The target is MIP18 family-like domain-containing protein.

Target sequence: MSELPSKEALLEALKVVKDPEIPVNVVDLGLIYRLEVKEGGEVDIDMTLTSMGCPVQDMIQADAELACVQVEGVKKVNVEFVWSPPWSPAKMSEDGKKQMRMFGFNF

Starting minibinder sequence: SSRARRRFVELMERALRGEDEMFDRLLREFSPDELAEYIYYFGHENPNLSPEQRERIEDFWVRVFKRKYLGQ

Structure prediction before any mutation:
């Protein structure tokens, strides 16, 4: 029985992907709404962006899929963009908020 | 537009070769929204950039972000 991919490893892999509007990775921005590891090594990811209508959305999807497919045990990656609930700064991780404060923003 | 994107690439490549004033020129010639988009394309199209070059681009990206959202 092959081991299923680690959710923690998948989230770490996704940190190479940055939002195009806010130069912070998609995990620390809280853009990953769902990450499910299914039997057989299939991974489902629901993610959003900080704003709708992003012209590079397809490239972000491809980057996320490429990052995750390299994780041990992954057989297939499905990324779907979702827009409900709308993203807000409250969804950021502690590290994401710290980085935004370093940029001069107050949350 | 492809003409604007080619102009961006020209100035960015000069900046990365050491002409630091090209970053200031980029801020003058392009809107913050154009720059965010073009920086993302540039990073994707140039996977073999050195760590130093990536750091310079990321520093510029932060400048663009601050300009857009802090009113600098």

Every structure and every effect on binding described here is a computational prediction, not a measurement.

What happens when Y41R puts an arginine in place of a tyrosine on the binder's third helix? The swap is predicted to strengthen binding greatly. The starting design has no reliable placement on the target, whereas this variant docks with R41 lying against the target's V56 and M59 and hydrogen bonding to the backbone of its P55. Arginine may suit this spot because its flexible stem can cover nonpolar side chains while its tip reaches a polar group. The variant becomes the running best.

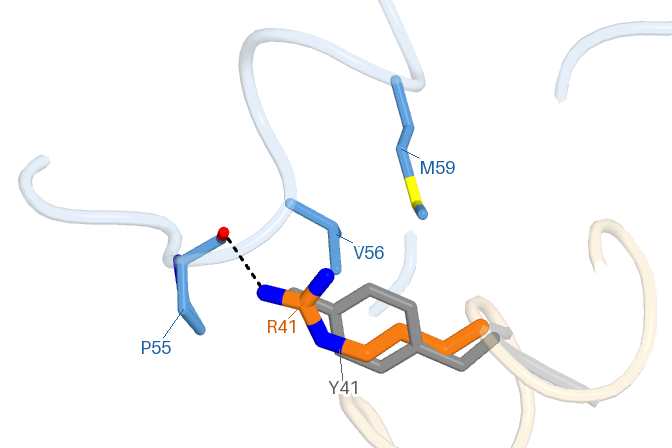
Y41R is shown with target residues P55, V56 and M59, with the old side chain in gray, the new one in orange and the target's residues in blue. Throughout, dashed lines are the polar contacts of just the one model drawn; a bond that most other predictions lack is treated as absent in the text.

With R41 in place, what does F65M do on the binder's fourth helix? Predicted binding is improved. Methionine keeps the phenylalanine's contacts with the target's I22, P23, F103 and F105, giving up only M100. Elsewhere, the binder's K66 gains a hydrogen bond to the backbone of target F103 and its Y69 gains one to target E21, while its L70 leaves target G104. A more pliable nonpolar side chain may let the helix settle into these new bonds. F65M is carried forward.

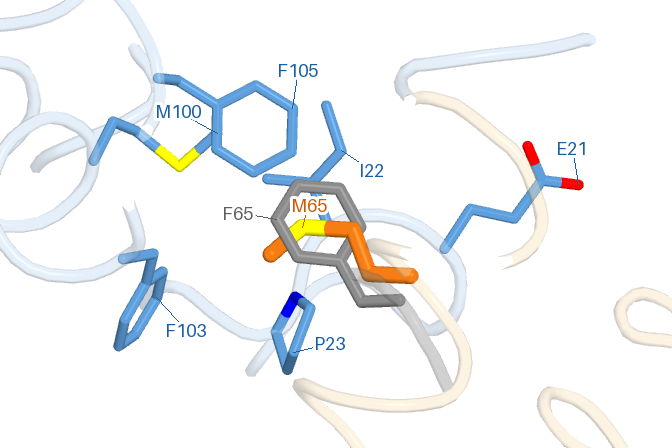
F65M is shown among target residues E21, I22, P23, M100, F103 and F105.

How does the binder fare with R41V+H44I+E58R+L70P, spread over its third and fourth helices? This set is predicted to weaken binding severely, and no dependable complex emerges. In the running best, binder H44 hydrogen bonds to target D63, and binder E58 forms a salt bridge with target K18. Isoleucine cannot make the first bond, and arginine reverses the charge needed for the second. Valine also lacks the reach of R41, and proline may distort the helix where binder L70 meets target F105. Any of these could contribute, and none is kept.

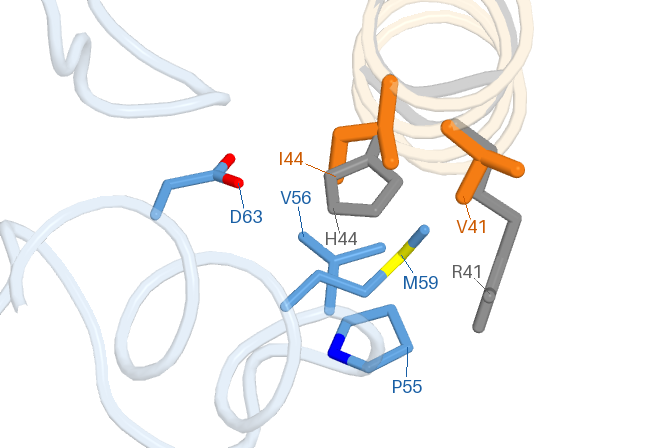
R41V and H44I are laid onto the earlier design's pose beside target residues P55, V56, M59 and D63.

What comes of adding a hydroxyl group to the binder's third helix with A36S? Predicted binding is essentially unchanged. The alanine only grazes the target's P20, while the serine hydrogen bonds to that residue's backbone. A polar group must give up bonds to water to make such a contact, which may cancel the benefit. The running best keeps A36.

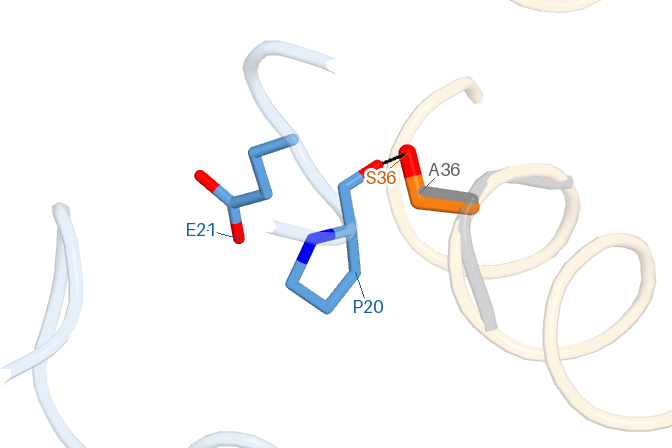
A36S appears next to target residues P20 and E21.

Where does A36Q+R41K+M65L+K68N, with two swaps on each of those helices, take the design? Predicted binding is sharply reduced, and the variant cannot be placed with confidence. R41K and M65L look conservative, but lysine lacks arginine's broad tip, and leucine is branched where methionine is slender. Glutamine adds bulk near the target's P20, and asparagine removes the charge that pairs binder K68 with target E21. The trial cannot separate these effects, and all four swaps are dropped.

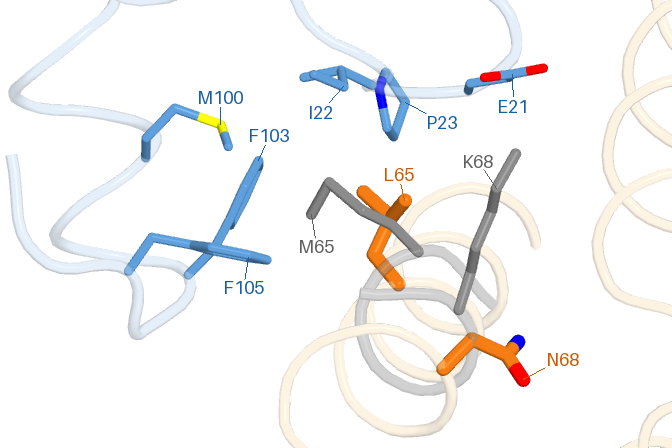
M65L and K68N are overlaid on the earlier design's pose with target residues E21, I22, P23, M100, F103 and F105.

What if the same helices receive the nonpolar side chains of A36F+Y40W+R41I+V62W? The combination is predicted to diminish binding greatly, leaving no trustworthy pose. The binder's Y40 ordinarily rests on the target's V56, M59 and I60 and hydrogen bonds to its D63. Tryptophan changes the ring's shape and removes the hydroxyl, while isoleucine discards the polar tip of R41. Large rings at binder positions 36 and 62 may also crowd target P20 and F103, though no single swap can be blamed. The running best stands.

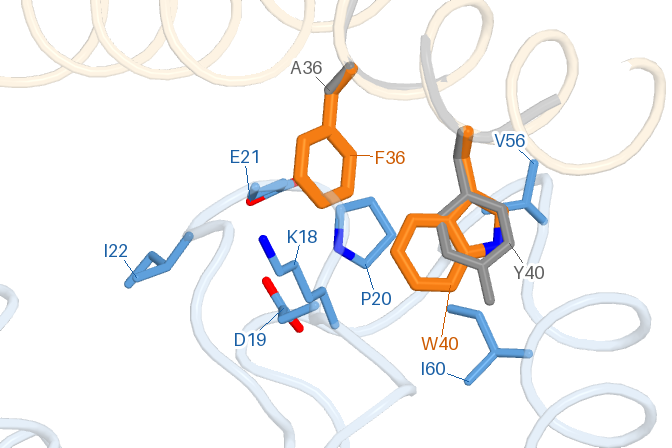
Y40W and A36F are laid onto the earlier design's pose near target residues K18, D19, P20, E21, I22, V56 and I60.

How does D33T+E37Y+E58S+V62A, which takes three negative charges off these helices, play out? Predicted binding is heavily reduced, and the docking becomes uncertain. Threonine removes a like charge near the target's E21, which might seem helpful. However, serine cannot keep the salt bridge to target K18, alanine offers less surface to target F103, and tyrosine brings a large ring to target P55. Which change matters most is unresolved, and the set is discarded.

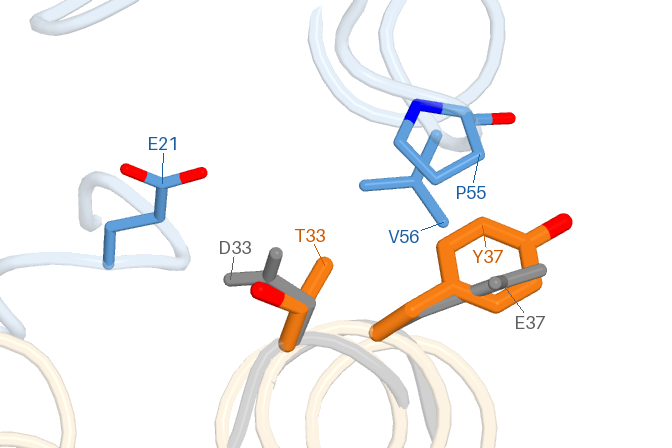
E37Y and D33T are superimposed on the earlier design's pose with target residues E21, P55 and V56.

What follows from A4E+R28E+E37S+V62I, one swap on each of the binder's four helices? Together they are predicted to boost binding. Binder positions 4 and 28 make no lasting contact with the target before or after. S37 touches target P55 as the glutamate did, and I62 touches target F103 as the valine did, while binder R41 loses its hydrogen bond to the P55 backbone. Isoleucine may fill its space more fully, but the contacts do not explain the gain, and no swap can take the credit alone. All four join Y41R and F65M in the running best.

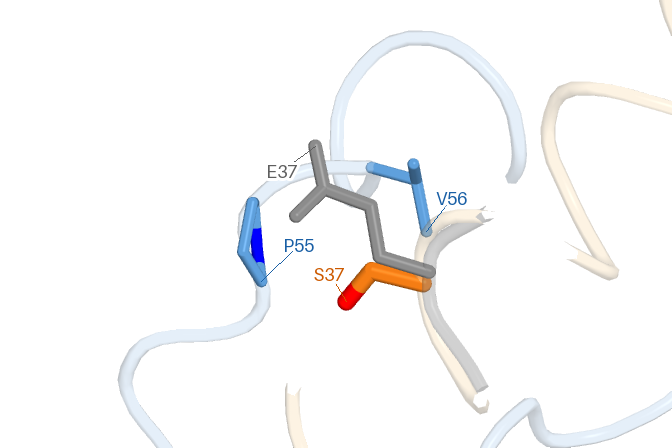
E37S is shown beside target residues P55 and V56.

What is the effect of D33S alone, on the binder's third helix? It is predicted to weaken binding substantially. The aspartate sits close to the target's E21, another negative charge, and the serine hardly reaches that residue. The binder's A36, which rests on target P20 in the running best, also loses that contact. Relieving repulsion would normally be expected to help, so the aspartate may have another role, perhaps in positioning its helix. D33 stays.

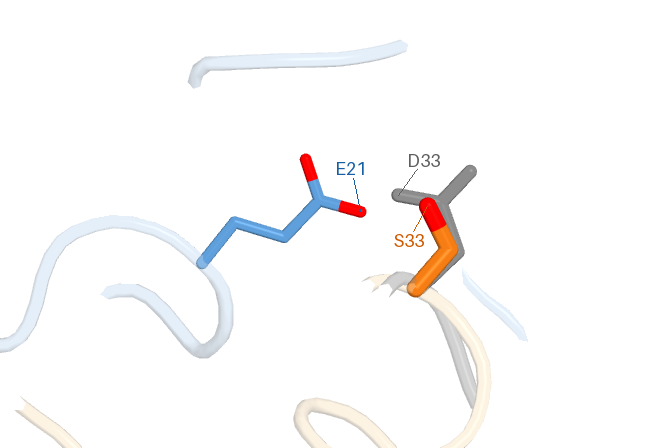
D33S is shown with target residue E21.

How does the third helix respond to Y40M, another exchange of a ring for methionine? Predicted binding is greatly reduced, with no settled position for the binder. Y40 now spans the target's P20, V56, M59 and I60 and still hydrogen bonds to target D63. Methionine is nonpolar but has neither the broad ring nor the hydroxyl, so it probably cannot do both jobs. The tyrosine is retained.

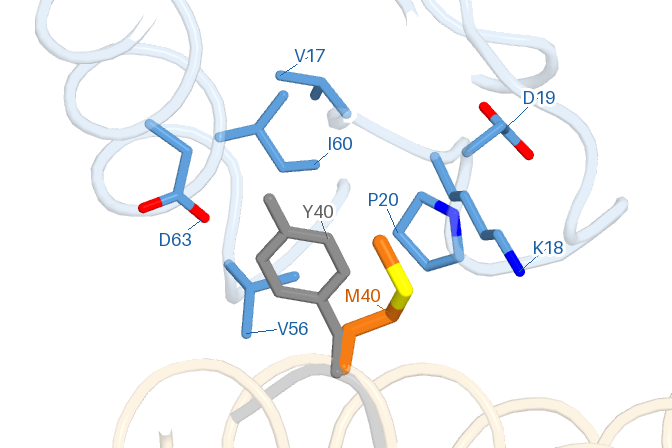
Y40M is laid onto the earlier design's pose among target residues V17, K18, D19, P20, V56, I60 and D63.

What does E58H change on the binder's fourth helix? The swap is predicted to diminish binding markedly, and the complex is no longer modelled with confidence. Glutamate pairs with the positive charge of the target's K18. Histidine is polar but carries no negative charge, so the loss of that salt bridge is the likely cause. The running best keeps E58.

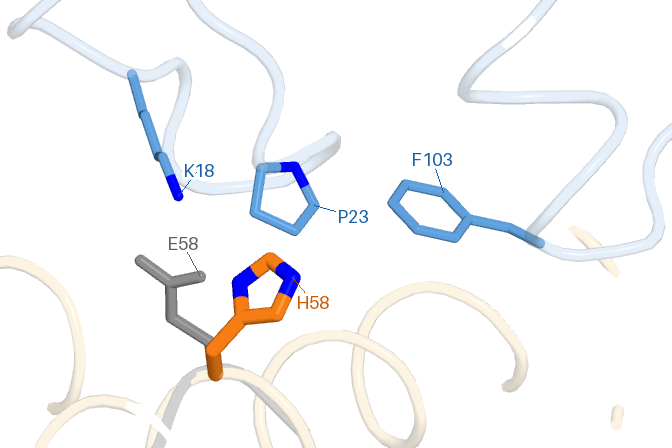
E58H is overlaid on the earlier design's pose with target residues K18, P23 and F103.

Does it matter when I62L trades one isomer for another on the same helix? It does, as predicted binding is steeply reduced. Leucine still lies against the target's F103, but the binder's K66 loses its hydrogen bond to that residue's backbone. Isoleucine and the earlier valine both branch next to the main chain, and both allow this bond. Leucine branches farther out and may shift how the helix sits, and it is not kept.

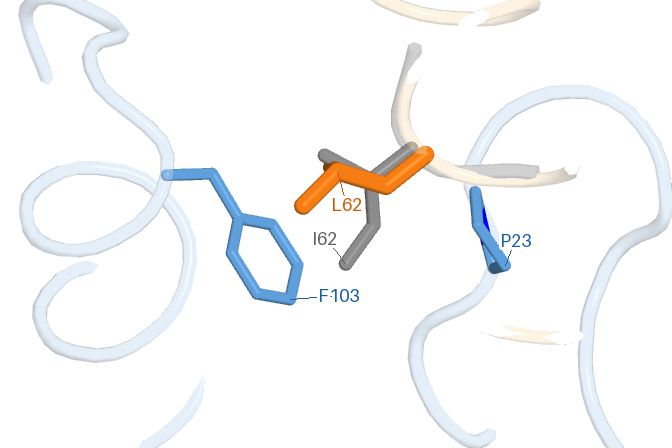
I62L appears with target residues P23 and F103.

What happens one helical turn along, when K66E reverses a charge on the binder? This is predicted to weaken binding by a wide margin. Lysine both lies along the target's F103 and hydrogen bonds to its backbone, whereas glutamate only brushes it. The shorter, negative side chain cannot donate a hydrogen bond to a backbone carbonyl, which plausibly accounts for the result. K66 remains.

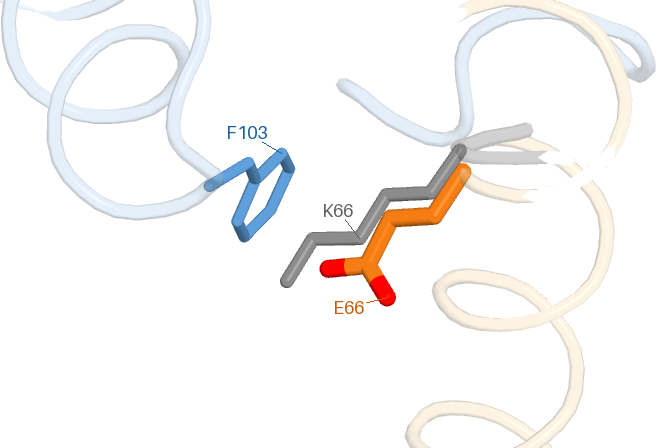
K66E is shown next to target residue F103.

And what of K68H, near the end of the binder's fourth helix? Predicted binding is much reduced. Lysine forms a salt bridge with the target's E21, while histidine makes no consistent contact with the target. Being shorter and mostly uncharged at neutral pH, histidine probably lacks both the reach and the attraction. The running best holds on to K68.

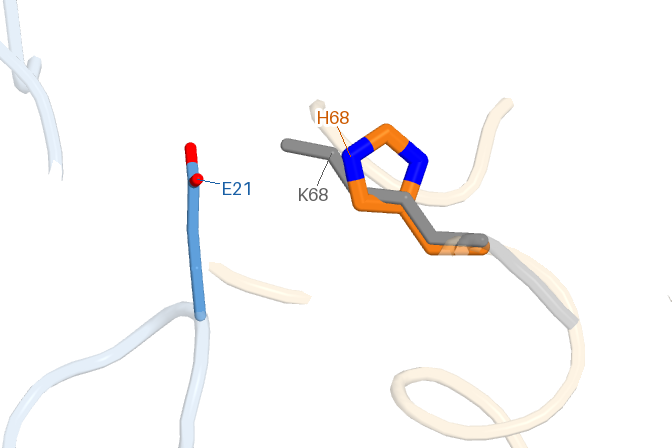
K68H is shown beside target residue E21.

How does a nonpolar side chain fare on that helix in E58L? The swap is predicted to diminish binding drastically, and no reliable docking remains. Leucine generally suits helices, but it cannot form glutamate's salt bridge with the target's K18. Since polar histidine and nonpolar leucine give the same outcome, negative charge appears to be what counts here. E58 is again retained.

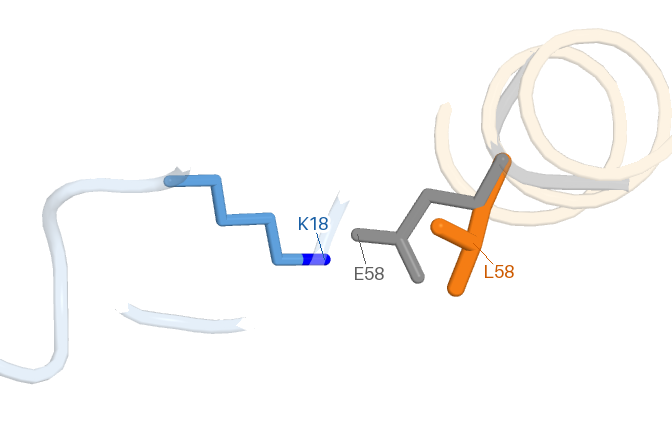
E58L is laid onto the earlier design's pose next to target residue K18.

What results when Y40H puts a different aromatic ring on the binder's third helix? Predicted binding is strongly reduced, and the binder's placement becomes doubtful. Histidine can hydrogen bond, but it is probably too small to cover the target's P20, V56, M59 and I60 while also reaching its D63. Taken with Y40M, this suggests that the site calls for tyrosine's combination of size and polar tip, and Y40 stays.

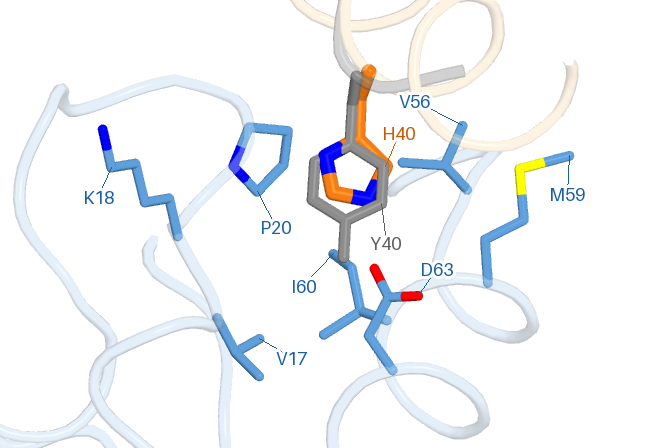
Y40H is shown among target residues V17, K18, P20, V56, M59, I60 and D63.

What does the aromatic swap W61Y do on the binder's fourth helix? It is predicted to weaken binding greatly. Tryptophan lies against the target's K18, P20 and P23 and hydrogen bonds to the P20 backbone. Tyrosine keeps all of this except the K18 contact, and adds a bond to the backbone of target I22. Its neighbors rearrange too: binder I62, M65 and K66 pick up target P23, E21 and F105, respectively, but binder A36 leaves target P20 and binder M65 leaves target I22 and F103. The new contacts apparently do not repay the disturbed nonpolar fit, and W61 is kept.

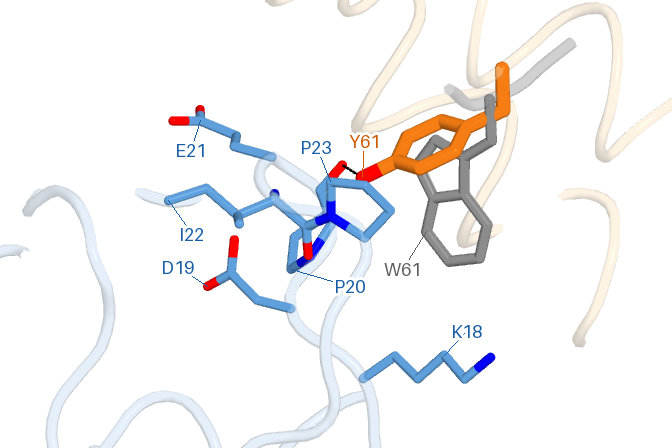
W61Y appears with target residues K18, D19, P20, E21, I22 and P23.

The best design overall carries A4E+R28E+E37S+Y41R+V62I+F65M. Its predicted binding is greatly improved over the start, and its interface is modelled with confidence.

Final sequence: SSRERRRFVELMERALRGEDEMFDRLLEEFSPDELASYIYRFGHENPNLSPEQRERIEDFWIRVMKRKYLGQ

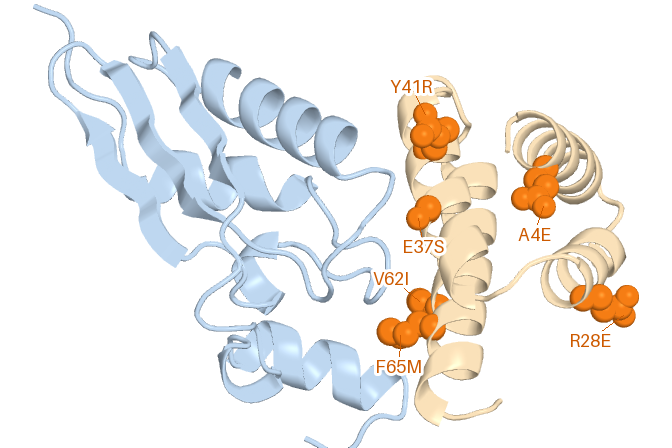
The whole final complex is shown with the target in pale blue, the binder in pale orange and the side chains that differ from the start as orange spheres.

Against this target, the predictions favor a binder whose third and fourth helices present a closely fitted nonpolar surface supported by specific polar contacts. On the third helix, they favor arginine at 41 against the target's V56 and M59, and tyrosine at 40 to cover the same patch and bond to target D63. Binder H44 also bonds to D63, though it is never tested alone. A small side chain, alanine or serine, fits at binder position 36, and aspartate is preferred to serine at 33 despite the like charge nearby.

On the fourth helix, the predictions favor tryptophan at 61 against the target's P20 and P23, isoleucine or valine at 62 against target F103, and methionine at 65 among target I22, P23, F103 and F105. Around these, they favor glutamate at 58 for target K18, lysine at 68 for target E21, and lysine at 66 for the backbone of target F103. They argue against removing those charged side chains, shrinking the rings at binder positions 40 and 61, or assuming that a similar side chain or an extra hydrogen bond will improve the fit.